Student: Which surface does this nanobody cover? Its target is a Nitrobacteraceae protein containing a transcriptional coactivator p15 (PC4) C-terminal domain.

Target sequence: MTRRHTLDEPLEVDKFWRNRRHDAVVTSLATFEGKNIVSVRTFVMDKKSGKLVPTRKGLSILVLRLPELAKAINKALAKAQELGLLDGEAGE

Starting nanobody: QLQLVESGGGLVQAGGSMRLSCAASGSISDYWMGWHRQAPGKQRELVAAIYYSVTEYDDSVKGRFTISRDNTKNTVYLQMNSLKVEDTAVYYCARENPVLLDFAYWGQGTQVTVSS

Folding the sequences together gives this model.
Amino acid sequence: MTRRHTLDEPLEVDKFWRNRRHDAVVTSLATFEGKNIVSVRTFVMDKKSGKLVPTRKGLSILVLRLPELAKAINKALAKAQELGLLDGEAGE
Amino acid sequence: QLQLVESGGGLVQAGGSMRLSCAASGSISDYWMGWHRQAPGKQRELVAAIYYSVTEYDDSVKGRFTISRDNTKNTVYLQMNSLKVEDTAVYYCARENPVLLDFAYWGQGTQVTVSS
Repeated sequence: MTRRHTLDEPLEVDKFWRNRRHDAVVTSLATFEGKNIVSVRTFVMDKKSGKLVPTRKGLSILVLRLPELAKAINKALAKAQELGLLDGEAGE
Repeated sequence: QLQLVESGGGLVQAGGSMRLSCAASGSISDYWMGWHRQAPGKQRELVAAIYYSVTEYDDSVKGRFTISRDNTKNTVYLQMNSLKVEDTAVYYCARENPVLLDFAYWGQGTQVTVSS
């Protein structure tokens, strides 16, 4: 079993499309100056280059704070479900 | 170690034009590059930013300033037209740190002075 304190290279963890492959949300892990950092960043298609490129929009925090962020997001999801905010697309 | 060197600043009359250049000692191809400015007594503010052909501009310069890049020369440009006295500032070239999601590498700056 291999444990790590840092990453040698950035690691994409997840990507999902906000709309029809036009905008994406990308979650990554990276190490900078010995600090482990998680980022969630939006990407858009650059039509001229044909590449999916990062926007300047996103959040970057220490991985040590990631459990707190995950808890906050789960609270928001639970509240959205309680309020019925997810029901509009699926119907029944 | 990345170095950014600005040039092209100076004195210009209101209504005039000026082009700033930023030469980088390393590749800028896969990074947000930006021009910021700092007027006396004010905080540094983003003026324009570019990644490939995607650009962003502060509202106060939209339509007057154009950011561009030449990746073969590792150089970023700021074409400034219809200059106003309010554009007087030290202009800084910067590169983003994509891990921190913030501009983190800075040049020394070039003075732009617009006289009425």

Tutor: It covers several strands and their neighboring loops. There the target offers hydrophobic side chains such as F32, I37, V44 and V53, positive charges including R41 and R56, and the acidic D46. Numbering runs sequentially along each chain, without an antibody scheme. Every structure and binding outcome here is a computer prediction rather than a measurement.

Student: Each candidate is compared with the reference, the best design so far. What does F to L at position 103 do?

Tutor: F103, in the binder's CDR3, only grazes target R56. The substitution is expected to hurt badly, and the nanobody can no longer be placed reliably. So faint a contact hardly explains that; perhaps the ring supports the loop's shape.

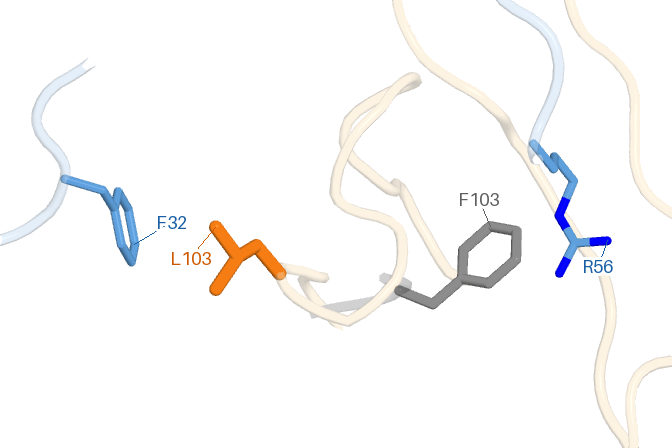
F to L at position 103, overlaid on the reference pose near target F32 and R56, with the old side chain gray, the new one orange and target residues blue. The close-ups each come from a single predicted structure, whose polar contacts are dashed; a bond that most other predictions lack is treated as absent in the text.

Student: What about E to Q at position 56, L to V at position 100 and L to H at position 101 together?

Tutor: Binder E56 forms a salt bridge with target R56, L100 rests on target F32, and L101 lies against target R41, G58, L59 and S60. This combination is expected to hurt severely, with no dependable pose. Losing a charge pair or adding polarity at a packed site could each matter, but their effects cannot be separated.

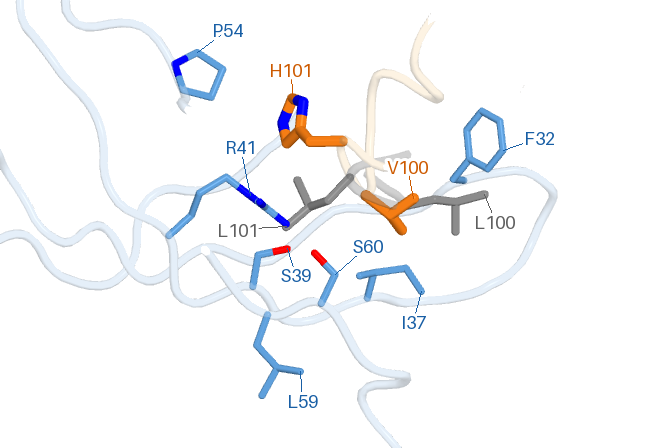
L to H at position 101 and L to V at position 100, with target F32, I37, R41 and S60.

Student: And L to H at position 100 alone?

Tutor: That replaces the leucine on target F32, and is expected to make little difference. Histidine finds no lasting contact. Nearby, binder P98 takes over from N97 against F32, among other shifts that may compensate. The reference stays.

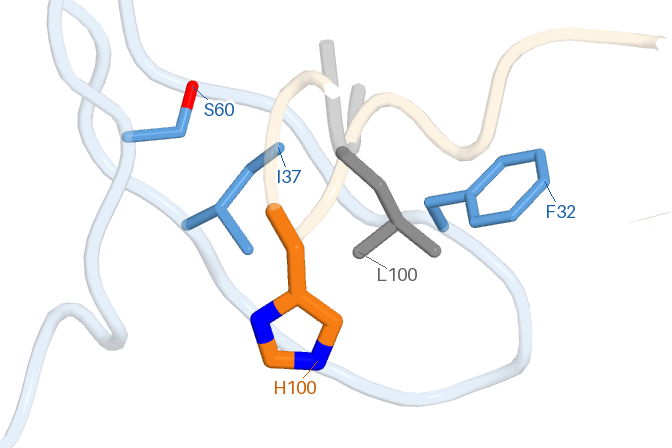
L to H at position 100, with target F32, I37 and S60.

Student: How does Y to R at position 105 fare?

Tutor: This CDR3 tyrosine just brushes target F32. Arginine is expected to hurt, and the binding arrangement becomes uncertain. The contacts offer no clear reason.

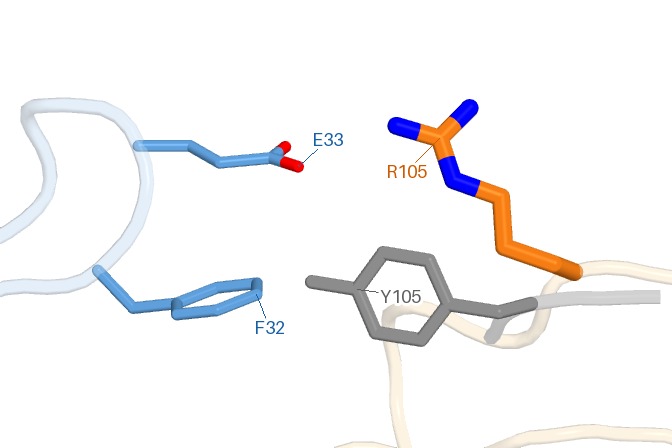
Y to R at position 105, with target F32 and E33.

Student: What about F to Y at position 103?

Tutor: Again the phenylalanine has only a glancing contact with target R56. Tyrosine is expected to hurt greatly, leaving no trustworthy pose. Since both leucine and an added hydroxyl fare poorly, the site may need phenylalanine's particular shape and nonpolar tip.

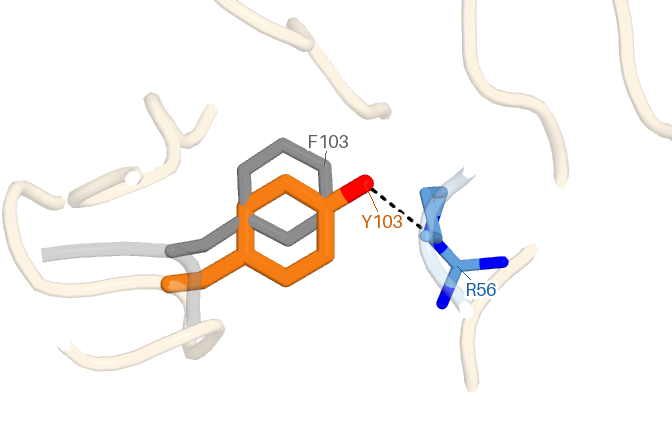
F to Y at position 103, with target R56.

Student: Suppose we combine A to G at position 49, S to T at position 53 and L to Y at position 101?

Tutor: Binder A49 scarcely reaches target R56, S53 hydrogen-bonds to target D46 and touches K48, and L101 sits against target R41 and G58 through S60. Together they are expected to hurt a great deal, and no clear placement emerges. Tyrosine might be too bulky, or glycine might loosen CDR2, but neither is isolated here.

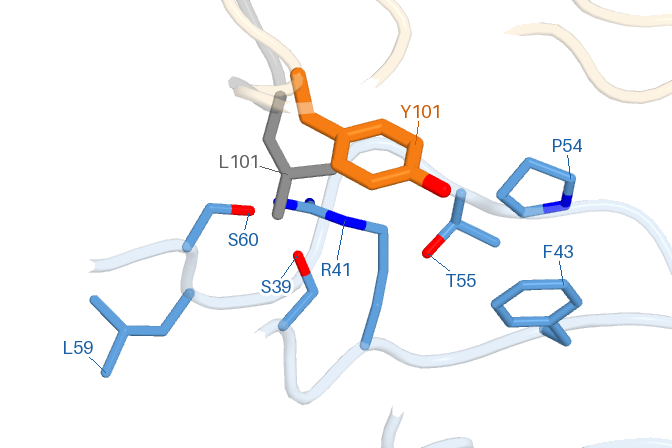
L to Y at position 101, with target S39, R41, L59 and S60.

Student: And just L to I at position 101?

Tutor: The leucine contacts target R41, G58, L59 and S60. Isoleucine is expected to help, and this candidate becomes the reference. Its partners are identical, so the contacts alone do not explain the gain. Branching nearer the backbone may improve the fit or steady the loop.

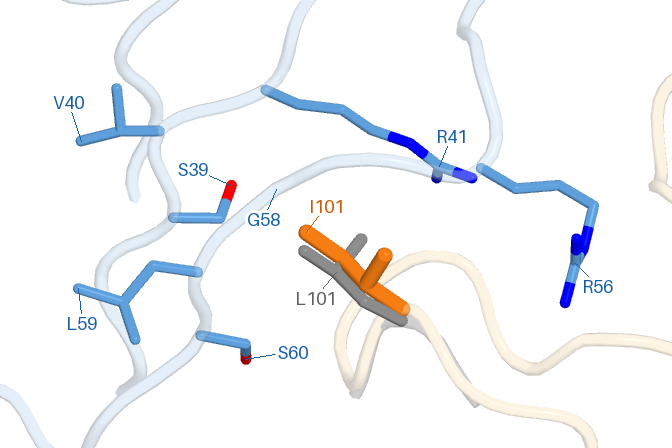
L to I at position 101, with target R41, G58, L59 and S60.

Student: With I101 in place, what does V to L at position 54 do?

Tutor: This CDR2 valine leans on target D46. The substitution is expected to help and is carried forward. Leucine reaches target V44 and V53, while binder S53 gains a backbone hydrogen bond to D46. The longer side chain probably finds better hydrophobic company in those valines.

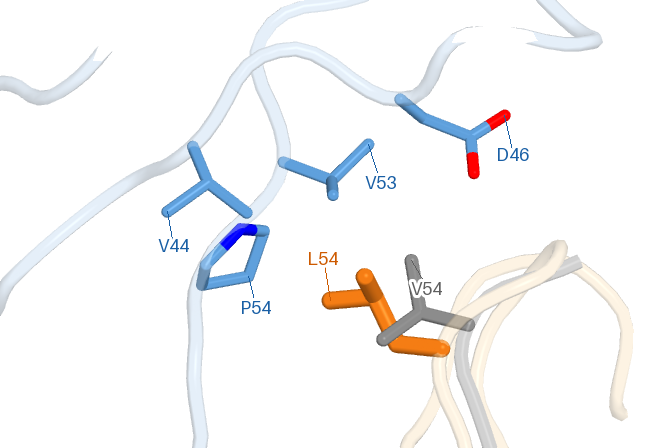
V to L at position 54, with target V44, D46 and V53.

Student: What about S to T at position 29, Y to S at position 52 and D to R at position 102?

Tutor: Binder S29 and D102 have no persistent target contact, while Y52 lies against target S49, K51 and V53 and hydrogen-bonds to K51. The set is expected to help, so all three enter the reference. S52 gives up those contacts for a hydrogen bond to target D46, and S53 loses its backbone bond there. T29 and R102 still lack steady partners. The new bond may contribute, but no single substitution can take the credit.

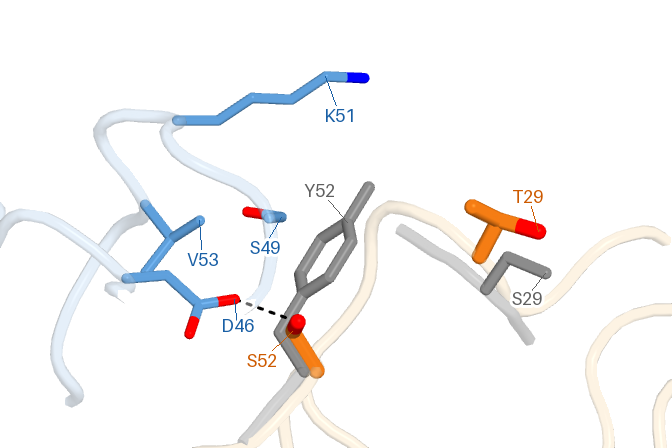
Y to S at position 52 and S to T at position 29, with target D46, S49, K51 and V53.

Student: How about L to F at position 100?

Tutor: In this reference, L100 touches target F32 and I37, and its backbone hydrogen-bonds to target S60. Predicted binding is about the same, so leucine stays. Phenylalanine keeps all those contacts. Together with the histidine result, that suggests a tolerant position.

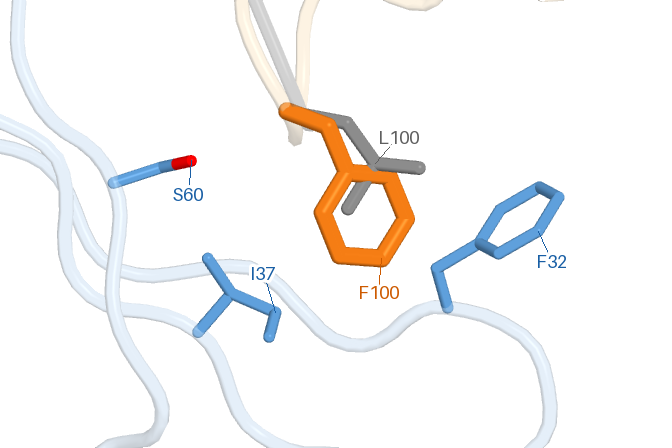
L to F at position 100, with target F32, I37 and S60.

Student: And I to R at position 101?

Tutor: Isoleucine nestles against target R41 and G58 through S60. Arginine is expected to hurt sharply. It hydrogen-bonds to the backbone of target R56 and G58, but brings positive charge close to R41 and loses the packing against L59 and S60. Binder L100 also loses its bond to S60. Repulsion and poorer fit probably outweigh the new bonds.

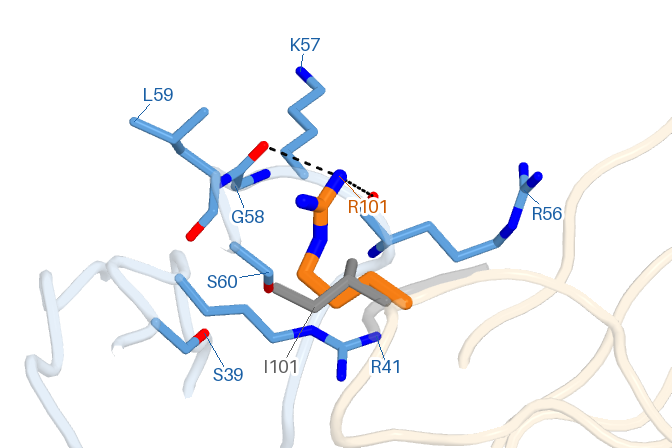
I to R at position 101, with target R41, R56, G58 and S60.

Student: What happens with E to L at position 96?

Tutor: Binder E96 makes a salt bridge with target R41. Replacing it is expected to hurt heavily, and the pose becomes unreliable. Leucine cannot balance the arginine's charge, which is the likely cost.

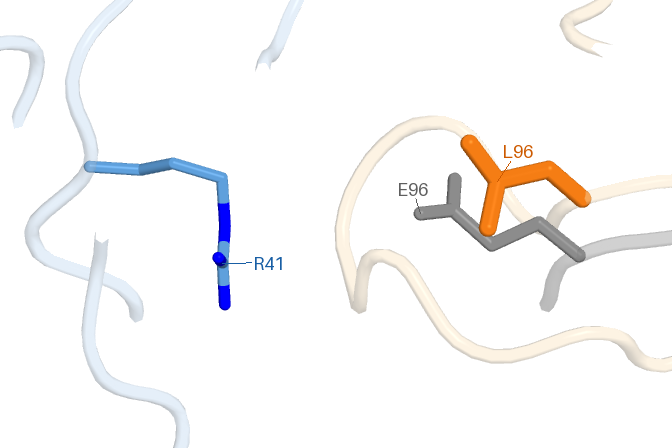
E to L at position 96, with target R41.

Student: What about W to D at position 32, in CDR1?

Tutor: The tryptophan lies across target T55 and R56 and hydrogen-bonds to the backbone of P54. Aspartate is expected to hurt badly, with no convincing placement. A negative charge near R56 apparently cannot replace a broad ring that also donates a hydrogen bond.

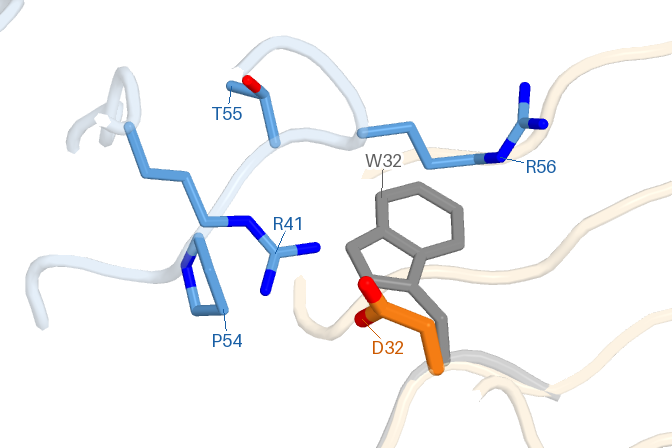
W to D at position 32, overlaid on the reference pose, with target P54, T55 and R56.

Student: And L to D at position 54?

Tutor: Leucine now touches target V44, D46 and V53. This substitution is expected to hurt severely, leaving the complex poorly defined. Aspartate would plausibly forfeit the hydrophobic packing and repel D46.

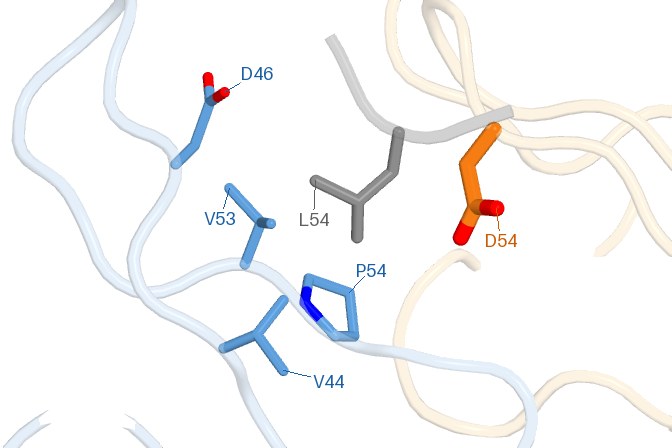
L to D at position 54, with target V44, D46 and V53.

Student: What does Y to F at position 51 do?

Tutor: The binder's tyrosine rests against target V53 and P54. Phenylalanine is expected neither to help nor to hurt, and Y51 stays. Both contacts persist, suggesting the hydroxyl adds little.

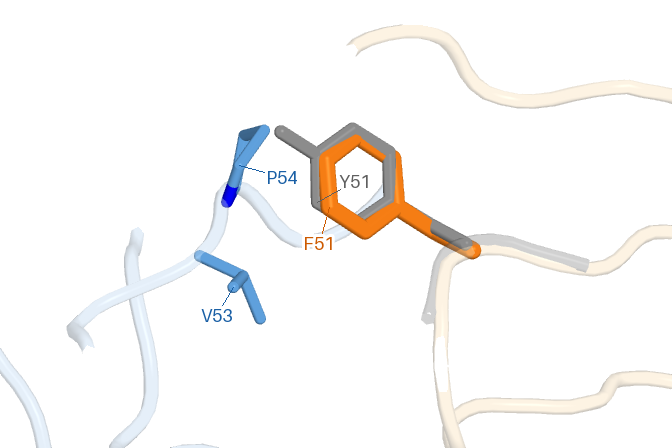
Y to F at position 51, with target V53 and P54.

Student: And S to P at position 53?

Tutor: Serine hydrogen-bonds to target D46 and touches K48. Proline is expected to leave binding much as it is, so the reference holds. It packs against target D46 and V53, and binder L54 gains contact with target T55, while S52 loses its bond to D46. Added packing may offset the lost hydrogen bonds.

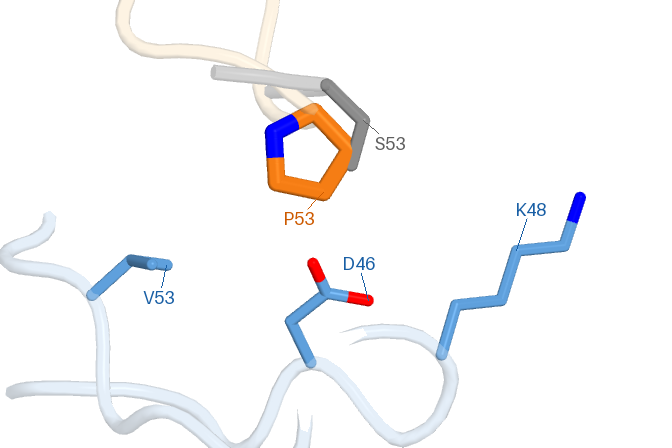
S to P at position 53, with target D46, K48 and V53.

Student: Which candidate is best overall?

Tutor: The one carrying T29, S52, L54, I101 and R102, which is predicted to bind far better than the start.

Its sequence: QLQLVESGGGLVQAGGSMRLSCAASGSITDYWMGWHRQAPGKQRELVAAIYSSLTEYDDSVKGRFTISRDNTKNTVYLQMNSLKVEDTAVYYCARENPVLIRFAYWGQGTQVTVSS

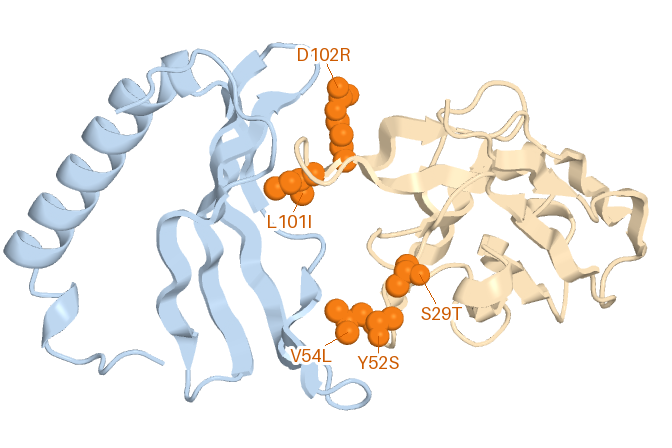
The whole final complex, with the target pale blue, the binder pale orange and side chains that differ from the start as orange spheres.

Student: So what does this target want from a binder?

Tutor: The predictions favor fitted hydrophobic side chains alongside complementary charges. On the binder, that means isoleucine at 101 against target G58 through S60, leucine at 54 against target V44 and V53, tryptophan at 32 over target T55 and R56, and glutamate at 96 opposite target R41. Binder E56 pairs with target R56 and V99 covers target A30, F32 and I37, though neither is varied alone.

There is more freedom at binder positions 100 and 53, and either tyrosine or phenylalanine serves at 51. The predictions favor keeping F103 and Y105 despite their faint contacts, and avoiding charge at the packed sites, especially a positive side chain beside target R41 or a negative one beside target D46.